Scientist: The target is an OmpR/PhoB-type domain-containing protein from Pseudoalteromonas.

Target sequence: MNTVAANSSDNAMELNKGFIFYHGEDYILSENQEVVKLEPLASKALLYLIEHSERAVSVEELLVKVWGSKFKSMKVVNRCVCLARKALADDMRNPKFIKTIPKRGYKFVGHCMIKNHYLELTAH

Starting minibinder: QEEEEKEEKELEEIDELAKKVHRKKRDKFSKFLGMEADEFTILGFFFDYYFKNGLEKTLELLAQ

Co-folded model of the target and the binder:
Amino acid sequence: MNTVAANSSDNAMELNKGFIFYHGEDYILSENQEVVKLEPLASKALLYLIEHSERAVSVEELLVKVWGSKFKSMKVVNRCVCLARKALADDMRNPKFIKTIPKRGYKFVGHCMIKNHYLELTAH
Amino acid sequence: QEEEEKEEKELEEIDELAKKVHRKKRDKFSKFLGMEADEFTILGFFFDYYFKNGLEKTLELLAQ
Repeated sequence: MNTVAANSSDNAMELNKGFIFYHGEDYILSENQEVVKLEPLASKALLYLIEHSERAVSVEELLVKVWGSKFKSMKVVNRCVCLARKALADDMRNPKFIKTIPKRGYKFVGHCMIKNHYLELTAH
Repeated sequence: QEEEEKEEKELEEIDELAKKVHRKKRDKFSKFLGMEADEFTILGFFFDYYFKNGLEKTLELLAQ
């Protein structure tokens, strides 16, 4: 079966026009229909940035909210953000999704639209 | 597991070198980046470069 019922409640996020983020399953479907798996913490960090896109999110806030401890190195946050950028074919110097804001942290600057998982898989 | 330890050691090496860039080359690097080059931003750039290009190319860039 190549198609499942259209009434599935799986939520996905279309990021700009080219990517679908399936945050419950920790992967991104790219523009050319490639699946890019994200480590769970990178997926959680990306989701957190998207959910708080109205502002910059500090490294400490990400440590607390995604890692559950502010006592981990900021390197783990930088690593996960870089993995998310790579999965989105993003570029720190010309960000389309994740902007680094000096002294403050990271901000999601893309456009997010909630999508039905099955509609995206059937290329509606 | 050994790949996770290798990555961790490589990221730690990049972190130490990025701190040197911040201490000694901050203004030059800020012009290169097109943004303020605090320690957090410099580290983020070199981690991003590392994951796209690998350790050897990252060290070559850091040596400039």

Colleague: Every structure and binding outcome here is computed, and nothing is measured.

Scientist: The first mutant changes the binder's F to E at position 45, where the ring rests against target M92 and R93. What happens?

Colleague: It is far less likely to bind, by the model, and has no reliable pose. A charged carboxylate probably cannot replace a ring covering those long side chains. The starting design remains the reference.

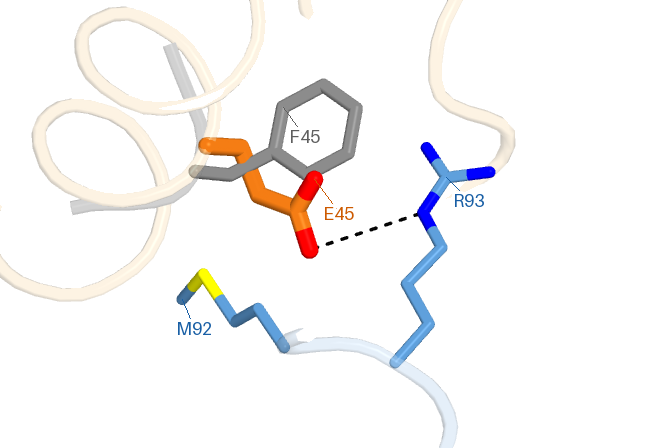
F to E at position 45 near target M92 and R93, with the old side chain gray, the new one orange and target residues blue. Here and below, any dashes link polar atoms that lie close in one sampled model; the text counts only contacts that most of the models share.

Scientist: What about E to M at position 7, where the glutamate pairs with target R79, plus F to H at position 45?

Colleague: The modelled interface deteriorates. Binder M7 lies against target L83, and binder E8 takes over the salt bridge, but H45 only grazes target M92. Lost nonpolar cover may matter, though the two effects cannot be separated.

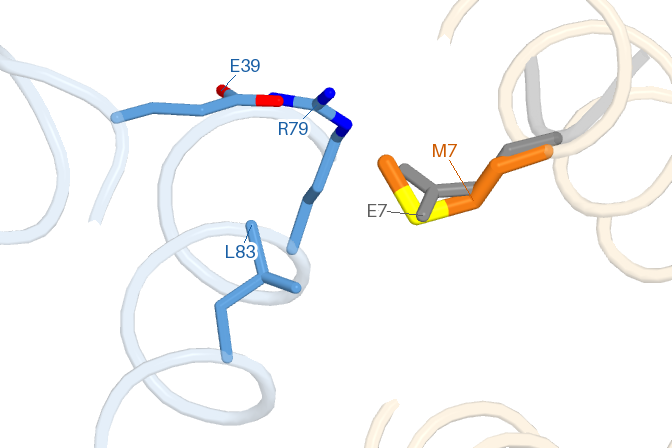
E to M at position 7, with target E39, R79 and L83.

Scientist: Binder D48 sits near another negative charge, target D91. What does D to N at position 48 do?

Colleague: It is predicted to impair binding. N48 touches target C82, while binder F45 loses target R93 and binder K52 loses its hydrogen bond to target D90. Those losses may outweigh any relief from repulsion.

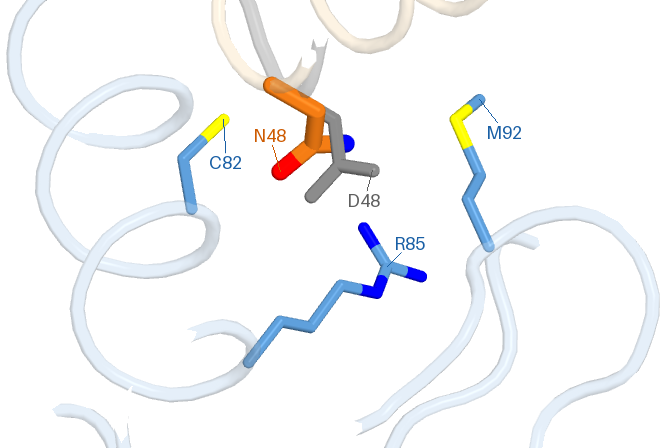
D to N at position 48, with target C82, R85 and M92.

Scientist: And F to W at position 40? That ring, on the binder's second helix, meets target V59, M74, T100, G105 and Y106.

Colleague: The modelled interaction gets stronger, making this the reference. W40 contacts target V59, M74, K75, N78 and Y106, and hydrogen-bonds to Y106. The indole probably suits this patch by offering both a broad face and a hydrogen-bond donor.

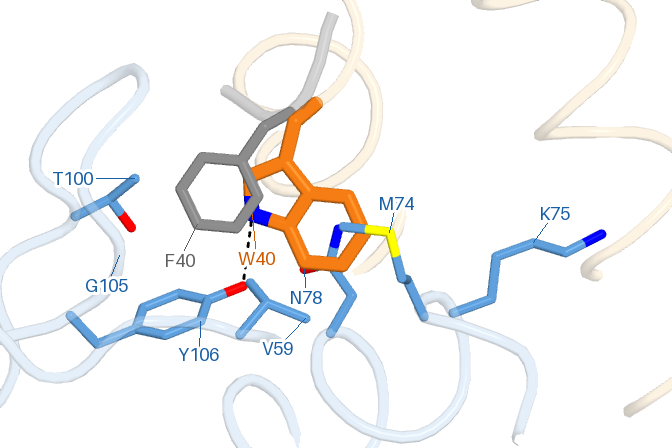
F to W at position 40, with target V59, M74, N78 and Y106.

Scientist: Take L to R at position 43 with G to D at position 44. The leucine leans on target K75, and the glycine skims target N78, C82 and M92.

Colleague: The pair is predicted to improve binding and is carried forward. Binder R43 keeps the K75 contact and hydrogen-bonds to target N78. Binder D44 forms a salt bridge with target R85 and hydrogen bonds with N78, T100 and Y106. Satisfying this polar cluster plausibly helps, although neither replacement earns credit alone.

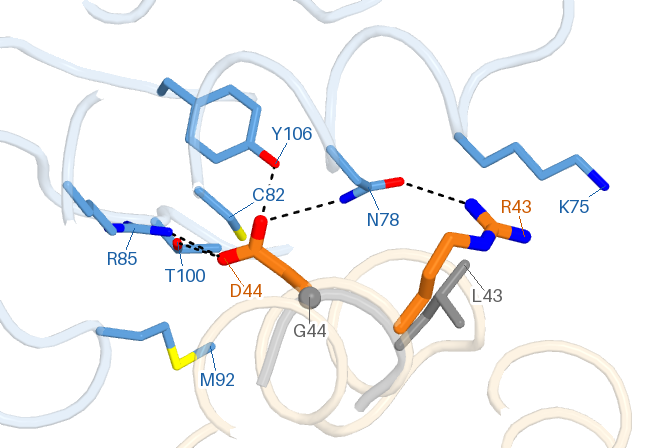
L to R at position 43 and G to D at position 44, with target K75, N78, R85, T100 and Y106.

Scientist: How about H to L at position 22, R to E at position 26 and L to F at position 61? None has a lasting target contact.

Colleague: The modelled interaction is essentially unchanged, so the reference stays. The new side chains also stay clear of the target, although binder W40 rearranges its contacts.

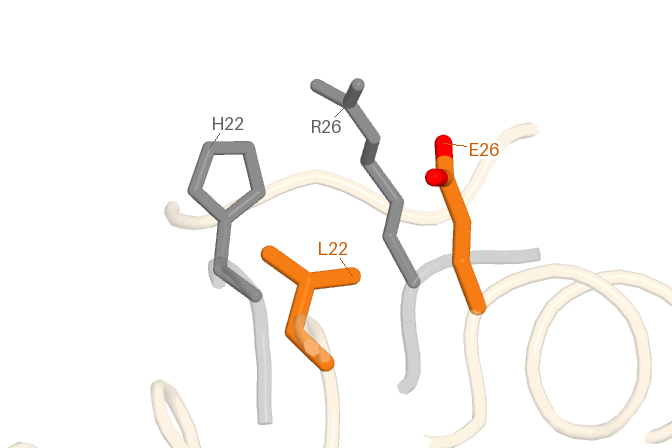
H to L at position 22 and R to E at position 26, with no target residue close enough to draw.

Scientist: And H to L at position 22, K to E at position 24 and L to N at position 55, likewise away from the target?

Colleague: This mutant is more likely to bind, by the model, and becomes the reference. None of the new residues steadily touches the target. Binder W40 regains a hydrogen bond to target Y106, but the previous mutant has that too, so the contacts do not explain the gain.

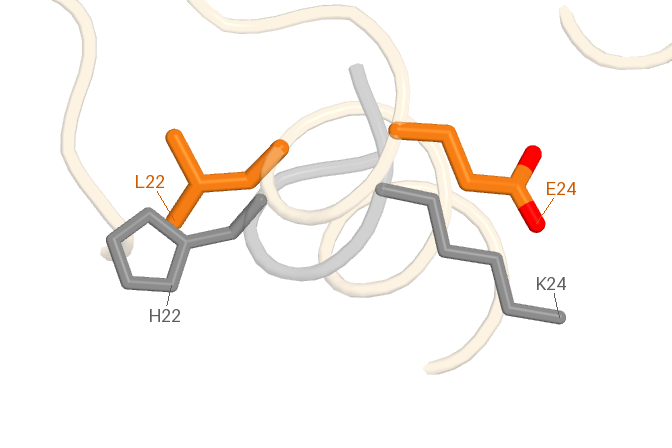
H to L at position 22 and K to E at position 24, with no target residue within drawing range.

Scientist: What does E to Q at position 7 do, given the glutamate's salt bridge with target R79?

Colleague: Predicted binding holds about level, and the reference keeps E7. The glutamine hydrogen-bonds to R79, suggesting that a neutral polar group of similar reach suffices.

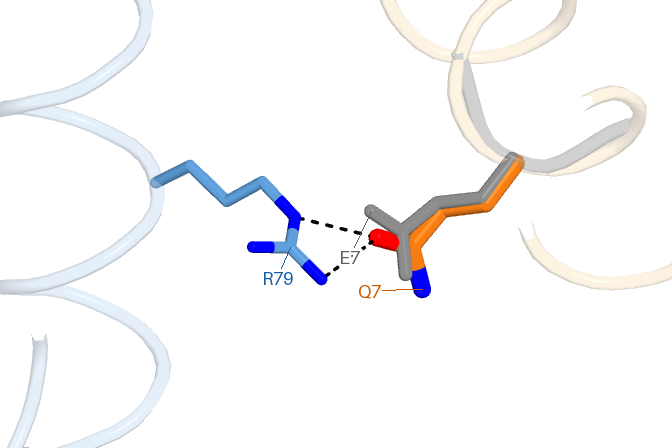
E to Q at position 7, with target R79.

Scientist: Consider D to S at position 15, F to M at position 32 and E to N at position 36. The originals form salt bridges with target K75 and K103, and the ring rests on target R93.

Colleague: The modelled interface deteriorates sharply. Binder S15, M32 and N36 merely brush target K75, R93 and P102, respectively. Losing two charge pairs and a ring contact together is the likely cause.

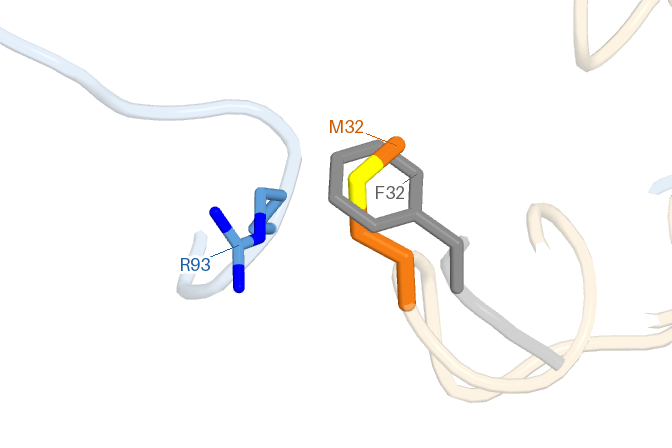
F to M at position 32, with target R93.

Scientist: What of F to G at position 45 with F to Y at position 47? One ring covers target M92 and R93, the other target N78, R79 and C82.

Colleague: The modelled interaction gets much weaker. Binder G45 scarcely reaches M92, and binder Y47 keeps N78 and C82 but loses R79. Glycine removes the ring and may loosen the helix, though the tyrosine could contribute too.

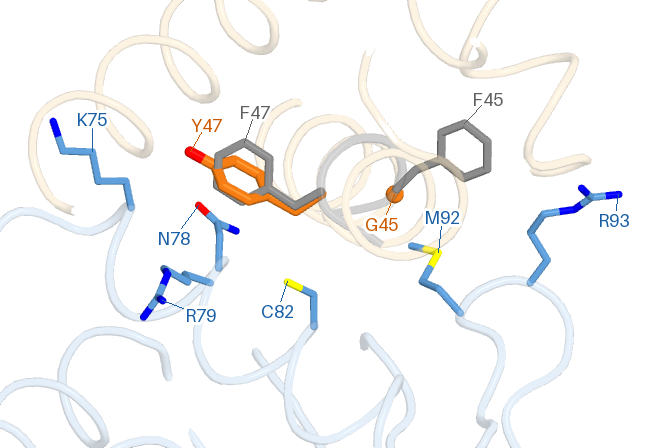
F to G at position 45 and F to Y at position 47, with target N78, R79, C82, M92 and R93.

Scientist: Now W to E at position 40, R to S at position 43 and L to F at position 61? The tryptophan spans target V59, T100 to P102, G105 and Y106. The arginine contacts target K75 and N78, and the leucine has no steady partner.

Colleague: Together they are predicted to impair binding severely. Binder E40 touches only target M74, S43 hardly reaches target N78, and F61 stays away. Binder D44 also loses its bond to N78. The smaller side chains probably leave the central site underfilled.

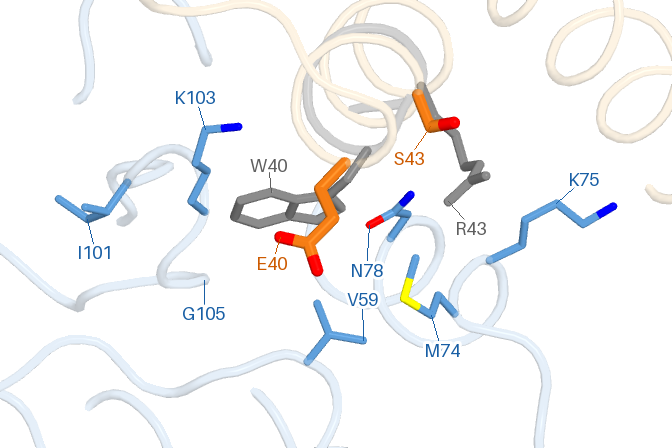
W to E at position 40 and R to S at position 43, with target V59, M74, K75 and N78.

Scientist: Try L to A at position 33, R to K at position 43 and F to V at position 47. The leucine touches target M92, the arginine bonds to target N78, and the ring reaches target N78, R79 and C82.

Colleague: That mutant is much less likely to bind, by the model. Binder A33 loses M92, K43 loses the hydrogen bond despite keeping its charge, and V47 loses R79. Reduced reach may be the shared problem.

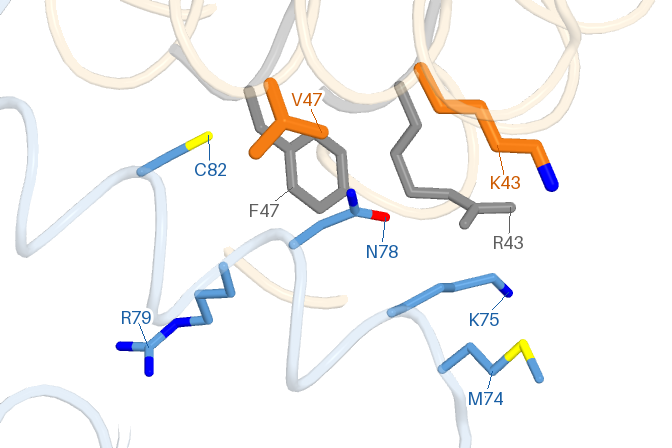
R to K at position 43 and F to V at position 47, with target K75, N78, R79 and C82.

Scientist: And E to D at position 7, D to H at position 15 and K to Y at position 52? These pair with target R79, K75 and D91, respectively, and the lysine also bonds to target D90's backbone.

Colleague: The modelled interaction weakens greatly. The binder adopts a different pose, with D7 and H15 out of contact and Y52 beside target V59, M74 and K103 to G105. The lost salt bridges may have helped set its orientation.

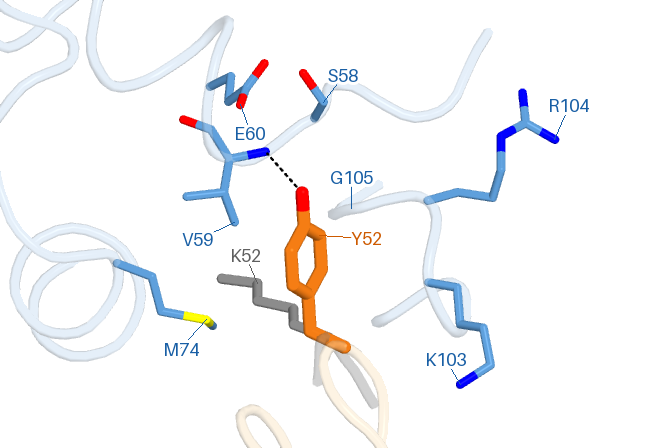
K to Y at position 52, with target V59, M74 and K103 to G105, and the old binder overlaid on the new pose.

Scientist: What about D to E at position 48 with F to L at position 51? The aspartate bonds to target M92's backbone, and the ring lies across target R79, C82 and L83.

Colleague: The modelled interface deteriorates. Binder E48 keeps that bond and adds target C82, but stays near target D91. Binder L51 loses R79, and W40 loses target T100 to P102. Either replacement might disturb the helix's seating.

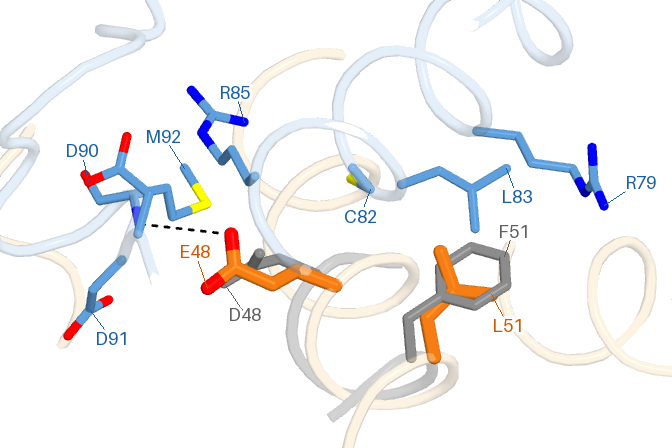
D to E at position 48 and F to L at position 51, with target R79, C82, L83, D91 and M92.

Scientist: And K to Q at position 52 alone, where the lysine holds target D90 and D91?

Colleague: This is predicted to impair binding heavily. Binder Q52 ends up at target G105 and Y106, while binder W40 loses target T100 to P102. The positive charge probably anchors the helix to that acidic loop.

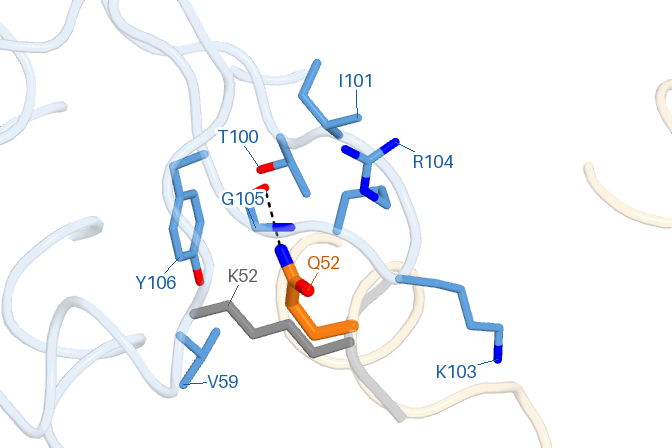
K to Q at position 52, with target G105 and Y106, and the old binder overlaid on the new pose.

Scientist: How does L to F at position 11 fare, where the leucine rests on target R79?

Colleague: By the model, it is far less likely to bind. Binder F11 still touches R79, but binder F47 no longer does, and binder D15 packs less against target K75. The bulkier ring may crowd its neighbours.

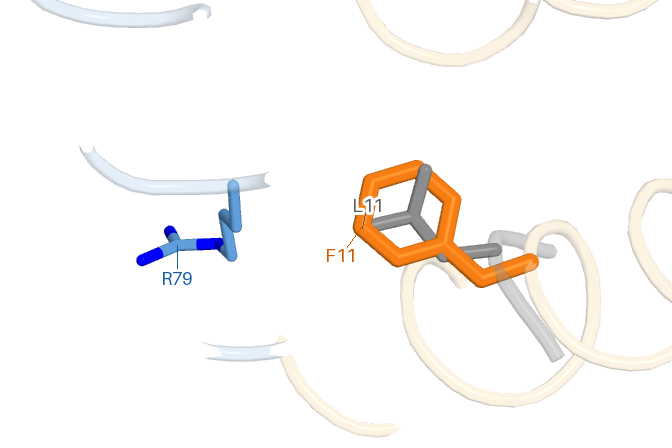
L to F at position 11, with target R79.

Scientist: Which design is best overall?

Colleague: The reference carrying L22, E24, W40, R43, D44 and N55. It is far more likely to bind than the start, by the model, and its predicted interface is confident.

Final sequence: QEEEEKEEKELEEIDELAKKVLREKRDKFSKFLGMEADEWTIRDFFFDYYFKNGNEKTLELLAQ

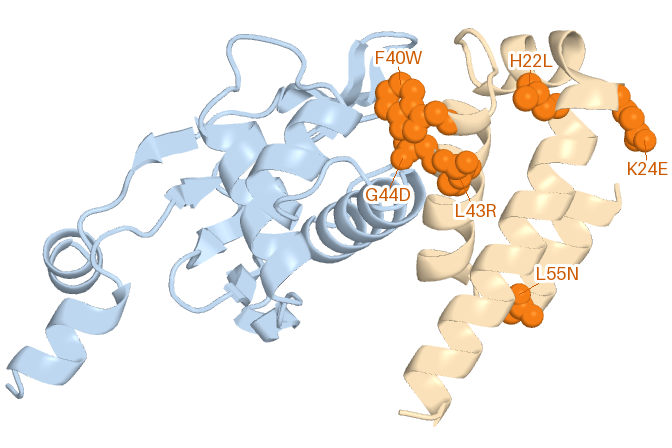
The final complex, with the target pale blue, the binder pale orange and side chains differing from the start as orange spheres.

Scientist: So what does this target want from a binder?

Colleague: The predictions favor a second helix carrying most of the interface. Binder W40 supplies a broad ring against target V59 and Y106, while binder R43 and D44 together engage the polar cluster around target N78 and R85. Phenylalanine suits binder position 45, over target M92 and R93, and apparently positions 47 and 51, along the target helix bearing R79 and C82. Binder K52 supplies a positive charge for target D90 and D91, and aspartate remains preferred at binder position 48 despite the nearby like charge.

Around the edge, they favor keeping acidic binder residues facing target K75 and K103, with glutamate or glutamine at position 7 for target R79. They disfavor neutralizing binder position 52, putting a ring at position 11, or swapping the interface rings for small or charged side chains, though much of the evidence on rings comes from combined replacements.